Researcher: The chemical problem here is a mixed surface. The target offers a small greasy patch, several acidic side chains and a basic stretch close together, so a binder has to bury aromatic surface and match charges of both signs within one footprint. The target is adenosylcobinamide kinase from an Oscillospiraceae bacterium, and the binder is a nanobody.

Target sequence: MIMVTGGAYEGKTDFVKSHFCCDIIDGRNCDFESVFTVECISNYHLLVKRLIENKQNVIEFTESLFRKNPDLIVIINEIGCGIVPLEKSDRIWREQVGKAGCMIAEKSDTVVRLICGIPTVIKGEL

Starting nanobody: EVQLVESGGGLVQAGGSLRLSCAASGSIADARFMGWYRQAPGKQRVVVASINSYGVISYSNSVKGRFTISRDNAKNTVYLQMNSLKPEDTAVYYCWLVDRYYRKYWGQGTQVTVSS

Here is the predicted structure of the unmutated complex.
Amino acid sequence: MIMVTGGAYEGKTDFVKSHFCCDIIDGRNCDFESVFTVECISNYHLLVKRLIENKQNVIEFTESLFRKNPDLIVIINEIGCGIVPLEKSDRIWREQVGKAGCMIAEKSDTVVRLICGIPTVIKGEL
Amino acid sequence: EVQLVESGGGLVQAGGSLRLSCAASGSIADARFMGWYRQAPGKQRVVVASINSYGVISYSNSVKGRFTISRDNAKNTVYLQMNSLKPEDTAVYYCWLVDRYYRKYWGQGTQVTVSS
Repeated sequence: MIMVTGGAYEGKTDFVKSHFCCDIIDGRNCDFESVFTVECISNYHLLVKRLIENKQNVIEFTESLFRKNPDLIVIINEIGCGIVPLEKSDRIWREQVGKAGCMIAEKSDTVVRLICGIPTVIKGEL
Repeated sequence: EVQLVESGGGLVQAGGSLRLSCAASGSIADARFMGWYRQAPGKQRVVVASINSYGVISYSNSVKGRFTISRDNAKNTVYLQMNSLKPEDTAVYYCWLVDRYYRKYWGQGTQVTVSS
């Protein structure tokens, strides 16, 4: 498993497309079951938001990912930097993304962080 | 480096069957993903069927129930059994593999033509 992280609009999806030449599904609108059979998912943090809204257990879903698709490339935004949201639902979402991100990073052989389109390997190697 | 060679393509009438084979030059046991794409004339290459490293199989909706992917690790070969073929299945079929280092490899493709 590979995790690609960084802030919004930091070039994560373009990096993954150019480096791995893989097909990418979008966590904003994909079917939840699609993540178990694809090469790469973008916007995993928005998939987490949709899981919460559909009363799904984010931690259990993320654990099933390790069992069903251990080779997935996960693109996820860093959330929790900047202004703390006023809405309780947004704070819950940020916490769940943080937990899922830590789980994915632990299971990943490689973790890459993008800043302004510049990749930095923070775990493993490319 | 893995080389992939497809075989088994050809001309077939609608309702017919073909079996594609993809021979790999190395072990496929460690592959993260492997399977089949197809490219119809003037269209983008799209996934048909895949197997992940845990043996989980996926099919595109257009081929579910008609196509069957399988692999033989001892022969380093992946198969696509295509039944109930339709004219819209006419395409170049590419074998593909993602190795343990996330490097992606393609075969040269084999033409499948389904006549009405």

How does the starting design sit on that surface?

Modeller: Everything here, structures and binding outcomes alike, is computed by a model that scores the interface; nothing has been measured at the bench. Binder numbering simply counts along the chain.

In the starting model, CDR3 residue Y102 packs on target I2, F20, D71 and I73 and H-bonds to the backbone of M1 and D71. Nearby, CDR3 K104 forms a salt bridge with target E39, and W96 packs on E39 too. In CDR1, R32 pairs with target D71 and D109, while F33 packs on V38, E39, N69 and D71. In CDR2, N52 H-bonds to the backbone of K68, S53 H-bonds to D71, Y54 packs on R67 and P70, and S58 packs on T37. Framework Y37 H-bonds to D23 and E39.

Researcher: Take the mutant S58F plus Y102H, one swap in CDR2 and one in CDR3. How does it compare with the starting design, which is the running best?

Modeller: It is predicted to bind much more weakly, so the starting design stays the running best. S58 packed on target T37, and Y102 filled the greasy patch around I2, F20 and I73. With F58 and H102 the model finds no placement it trusts, so no new contacts can be read. Histidine is smaller and more polar than tyrosine, which probably suits that patch less well, but the two swaps can't be separated.

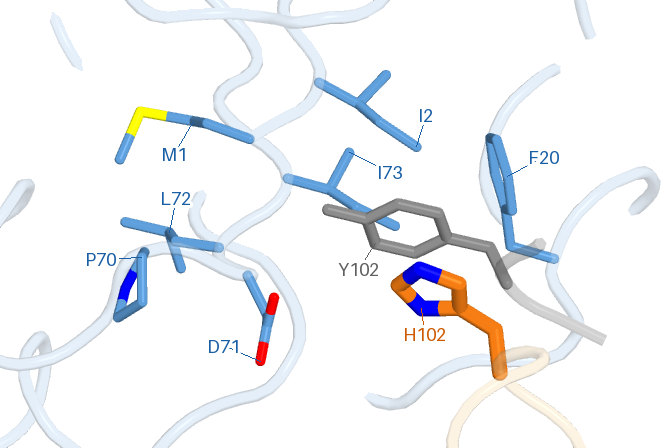
Close-up of Y102H, with the old side chain gray, the new one orange and target residues M1, I2, F20, P70, D71, L72 and I73 blue. Each close-up shows one of several predicted models, with close polar atoms joined by dashes; only those that persist from model to model count as bonds in the text.

Researcher: Next, Y54A in CDR2 together with Y102S in CDR3, again on the starting design?

Modeller: The calculation strongly disfavors this mutant, and the running best is unchanged. Y54 lay against target R67 and P70, and Y102 against I2, F20, D71 and I73. Both rings go at once, and the model can't settle the result into a reliable interface. Serine is too small to replace the aromatic surface of Y102, a likely part of the loss, though Y54A may contribute.

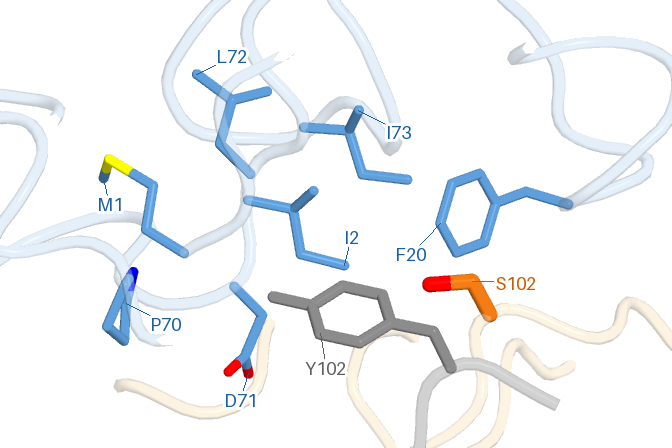
Close-up of Y102S, with target residues M1, I2, F20, P70, D71, L72 and I73.

Researcher: What if Y102S is paired with F33Y in CDR1 instead?

Modeller: This one underperforms in silico, by a plain rather than a large margin, and isn't carried forward. F33 packed on target V38, E39, N69 and D71. Y33 would keep the ring and add a hydroxyl, but the model gives no dependable position for either new side chain. The missing ring at 102 is again a plausible cause. What F33Y does by itself stays open.

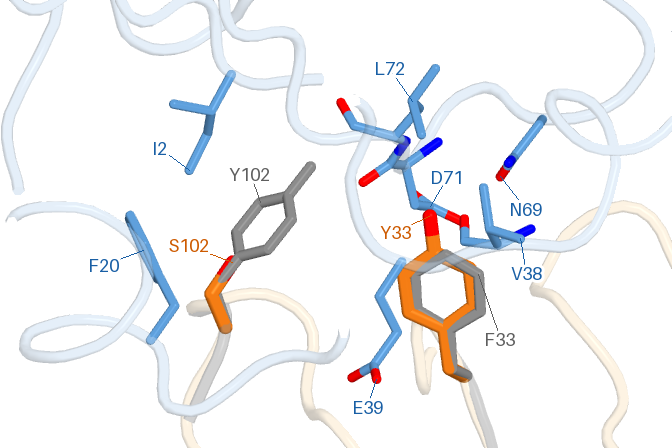
Close-up of F33Y and Y102S laid onto the earlier design's pose, with target residues I2, F20, V38, E39, N69, D71 and L72.

Researcher: And S58Y with Y102T, still on the starting design?

Modeller: Predicted affinity is about the same, so the running best stays put. Here the binder shifts on the target. Y58 now packs on target D31, E33, S34 and T37 and H-bonds to D31, whereas T102 is left with only a marginal contact to E39. Binder R32 loses its contact with D71, including the salt bridge, while S50 gains an H-bond to T37. New contacts around Y58 may be paying for those lost around Y102 and R32. That makes this a different way of binding, not evidence that threonine can do tyrosine's job.

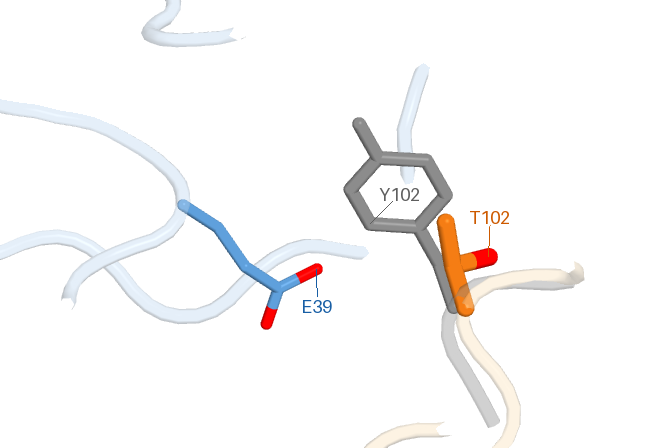
Close-up of Y102T, with the old binder laid onto the new pose and target residue E39 drawn.

Researcher: Now two neighbors in CDR2: S53D and Y54F.

Modeller: By the score, the mutant is far inferior to the running best, which stands. S53 H-bonded to target D71, and Y54 packed on R67 and P70. Neither replacement gets a confident placement. An aspartate at 53 would bring a negative charge towards the negative D71, so repulsion is a reasonable inference. Y54F keeps the ring and drops only the hydroxyl, but its own effect is hidden by the pairing.

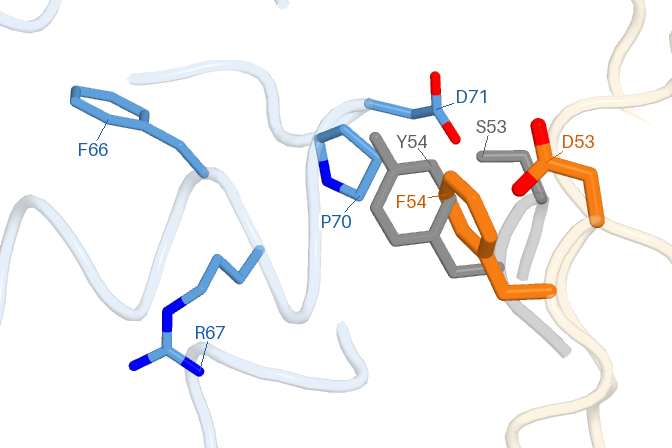
Close-up of S53D and Y54F laid onto the earlier design's pose, with target residues F66, R67, P70 and D71.

Researcher: A single swap next, N52R in CDR2?

Modeller: A large predicted loss, and this time one residue accounts for it. N52 is a compact polar side chain that H-bonds to the backbone of target K68. Arginine is longer and positively charged, and it would sit near the basic R67 and K68. Crowding and like-charge repulsion probably both count against it, though the model offers no trustworthy pose to confirm that. The starting design remains the running best.

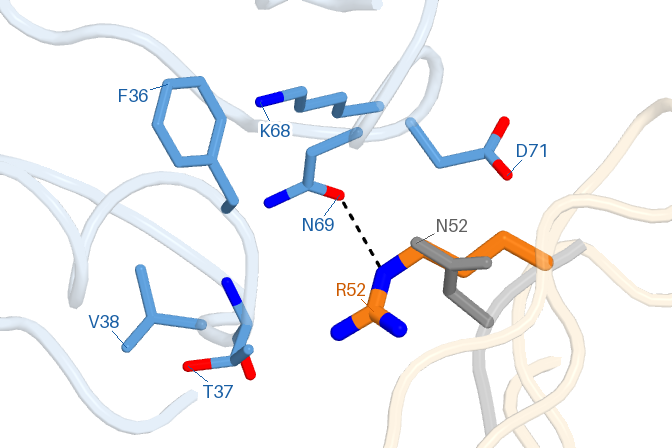
Close-up of N52R, with target residues F36, T37, V38, K68, N69 and D71.

Researcher: Then S58G, also alone?

Modeller: S58G is predicted to bind more tightly and becomes the running best. S58 packed on target T37, and G58 scarcely meets it. Elsewhere in CDR2, S50 gains an H-bond to the backbone of T37, and V56 now packs on K68. With less side chain at 58, the neighboring residues may find better positions, so the gain seems to come from around the glycine and not from the glycine itself.

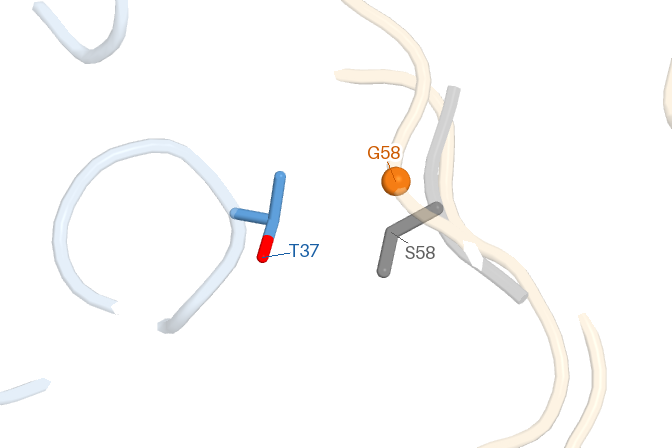
Close-up of S58G, with target residue T37.

Researcher: With S58G in place, consider S53N plus Y102L.

Modeller: The score puts this mutant far behind the S58G design, which remains the running best. S53 had its H-bond to target D71, and Y102 its packing on I2, F20, D71 and I73 plus an H-bond to the backbone of D71. No reliable interface forms with N53 and L102. Leucine is greasy enough for the patch but has neither a ring nor a polar group, which may be why it falls short. S53N could share the blame.

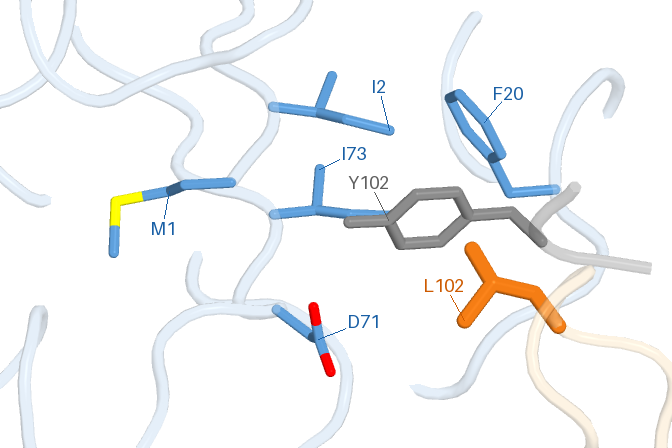
Close-up of Y102L, with target residues M1, I2, F20, D71 and I73.

Researcher: In CDR1, R32F and F33D together?

Modeller: Predicted affinity decreases sharply, and the running best is kept. R32 held target D71 through a salt bridge, and F33 packed beside E39 and D71. The pair removes a positive charge and adds a negative one next to acidic target residues, a mismatch that plausibly explains the fall. The new contacts can't be read with any confidence, nor can the two effects be divided.

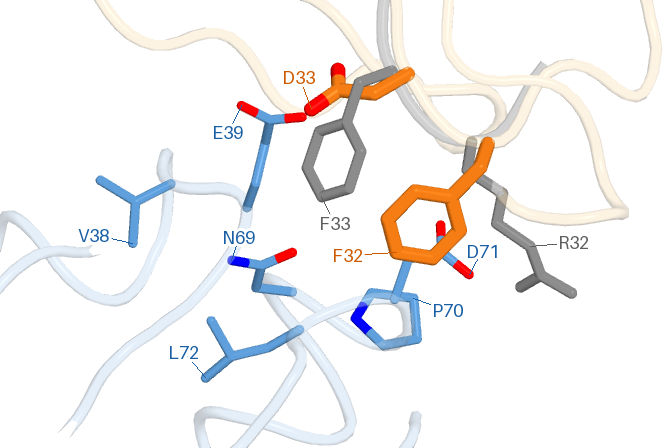
Close-up of R32F and F33D laid onto the earlier design's pose, with target residues V38, E39, N69, P70, D71 and L72.

Researcher: What about D30G in CDR1 with V98T in CDR3?

Modeller: The calculation favors this mutant, so D30G and V98T join S58G in the running best. The direct contacts say little. Position 30 has no steady contact with the target before or after, and position 98 only brushes E39 in both cases. The visible change is at binder K104, which gains a salt bridge with target D23. Losing a negative charge from the binder may suit this acidic part of the target, but neither swap can be credited alone.

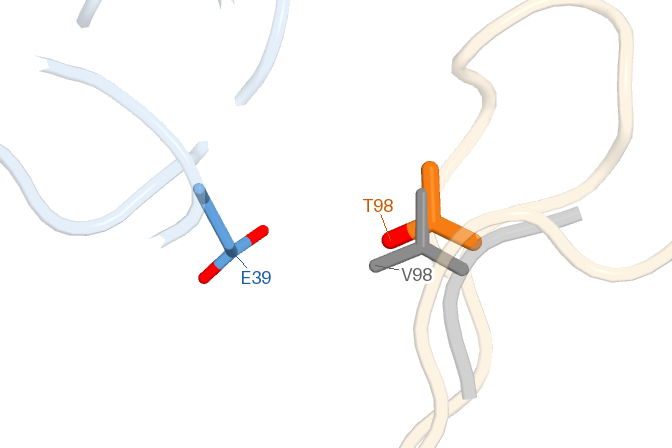
Close-up of V98T, with target residue E39.

Researcher: On that background, Y102I by itself?

Modeller: It is predicted to bind far more weakly, and the running best holds. This is the clean test of position 102, because nothing else changes. Isoleucine is hydrophobic, yet it lacks the ring that packs on target I2, F20 and I73 and the hydroxyl that lets tyrosine H-bond as well. The model doesn't converge on a believable interface. Grease alone doesn't seem to be enough here.

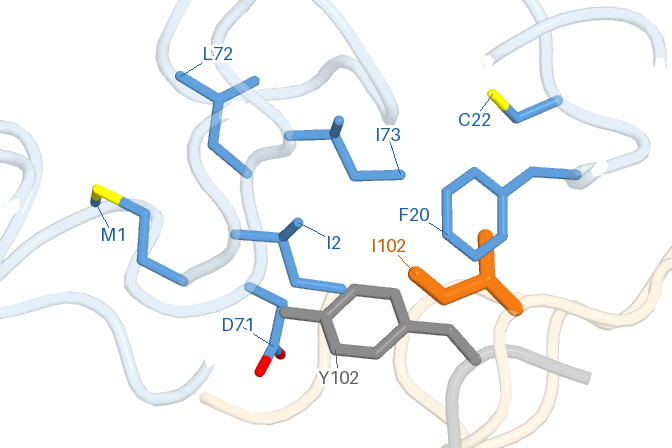
Close-up of Y102I, with target residues M1, I2, F20, C22, D71, L72 and I73.

Researcher: F33G with K104R?

Modeller: This mutant is heavily disfavored by the calculation and goes no further. F33G strips away the side chain that packed on target V38, E39, N69 and D71. K104R keeps the positive charge that paired with D23 and E39, but in a bulkier group. Losing the ring at 33 is the more obvious damage, though that is an inference, and the model places neither new residue with confidence.

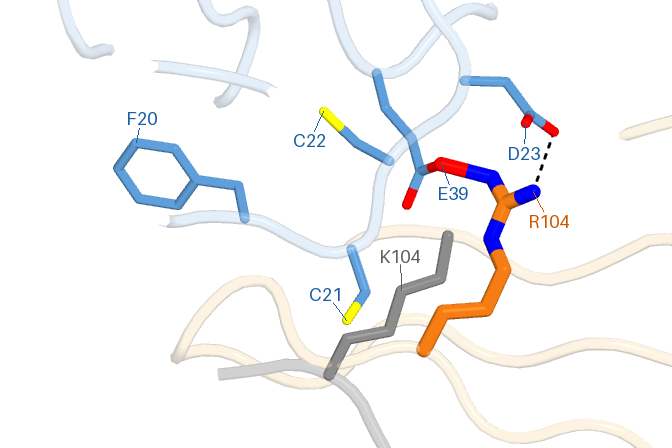
Close-up of K104R, with target residues F20, C21, C22, D23 and E39.

Researcher: R32Q with Y102R?

Modeller: In silico, it falls far short of the running best, which is unchanged. Here the contacts are legible. Q32 still packs on target D71 but, being neutral, has no salt bridge. R102 still packs on I2, F20 and I73 and H-bonds to the backbone of D71. So much contact survives that the loss must lie in its quality: a charged group on a greasy patch and a missing charge pair are the likely suspects.

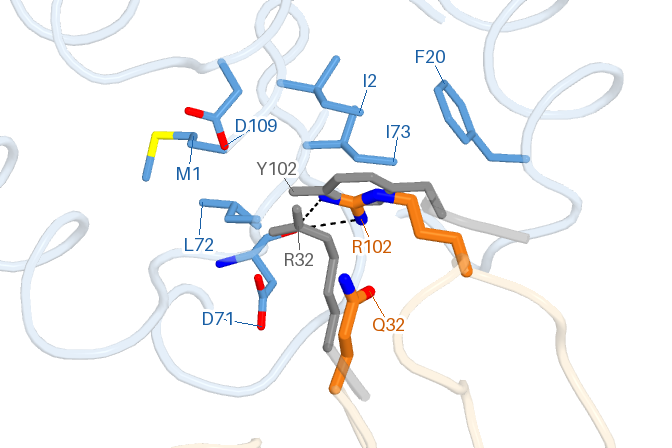
Close-up of R32Q and Y102R, with target residues M1, I2, F20, D71, L72, I73 and D109.

Researcher: And A31V, a small swap in CDR1?

Modeller: Predicted affinity drops a long way, so A31V is set aside. Neither A31 nor V31 has a steady contact with the target, and the contacts don't explain the result. Valine is bulkier and might disturb the loop that carries R32 and F33, but that is only a guess.

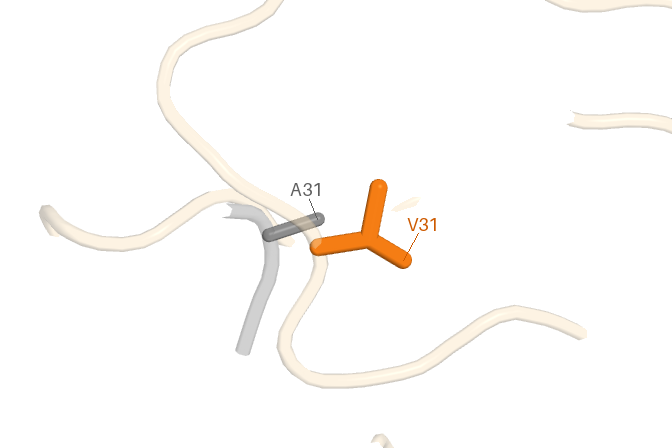
Close-up of A31V, with no target residue close enough to be drawn.

Researcher: Now F33Y with Y54A, on the background of S58G, D30G and V98T?

Modeller: It outperforms the running best by a wide margin in silico and replaces it. Y33 keeps the packing of F33 on target V38, E39, N69 and D71, and adds H-bonds to N69 and to the backbone of V38 and L72. A54 gives up the contact with R67 but packs on K68 and P70. K104 loses its salt bridge with D23. The added hydroxyl at 33 is a likely source of the gain, although Y54A came with it and its share is unknown.

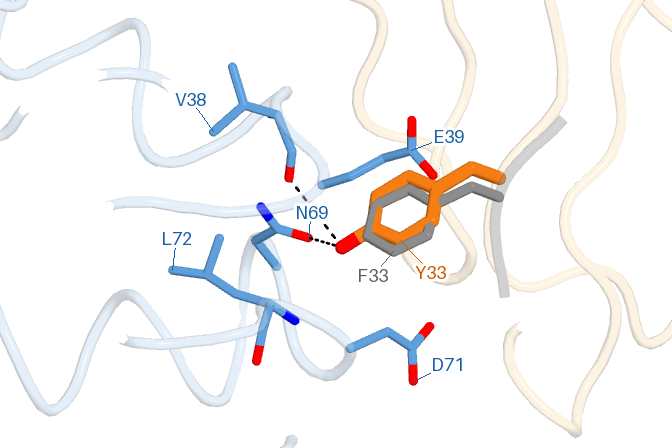
Close-up of F33Y, with target residues V38, E39, N69, D71 and L72.

Researcher: Which design stands as the overall best?

Modeller: That mutant does, carrying D30G, F33Y, Y54A, S58G and V98T. It is predicted to bind far more tightly than the starting design, with a confident modelled interface.

Final nanobody: EVQLVESGGGLVQAGGSLRLSCAASGSIAGARYMGWYRQAPGKQRVVVASINSAGVIGYSNSVKGRFTISRDNAKNTVYLQMNSLKPEDTAVYYCWLTDRYYRKYWGQGTQVTVSS

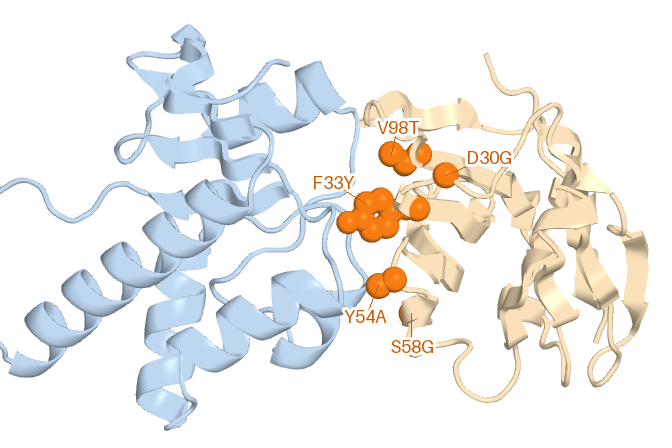
The whole final complex, with the target pale blue, the binder pale orange and the side chains that differ from the start as orange spheres.

Researcher: So what does this target want from a binder?

Modeller: The predictions favor a tyrosine at binder 102, where a ring meets I2, F20 and I73 and a polar group reaches the backbone of D71. Isoleucine fails there alone; histidine, serine, leucine and arginine fail in company, and threonine only breaks even in a shifted pose.

At 33 they favor an aromatic residue, with tyrosine promising because it adds H-bonds, though its gain came alongside Y54A. Positive charge at 32 and 104 suits the acidic D71 and E39; the mutants that altered these positions all lost, but always with a second swap.

In CDR2, keep N52 small and polar, and avoid arginine there. Serine at 53 looks sound beside D71, with aspartate and asparagine both doubtful. Glycine at 58 is favored on its own evidence, and alanine at 54 is acceptable in the best design. Above all, avoid placing negative charge against the acidic residues, and don't assume that a position without contacts, such as 31, is free to change.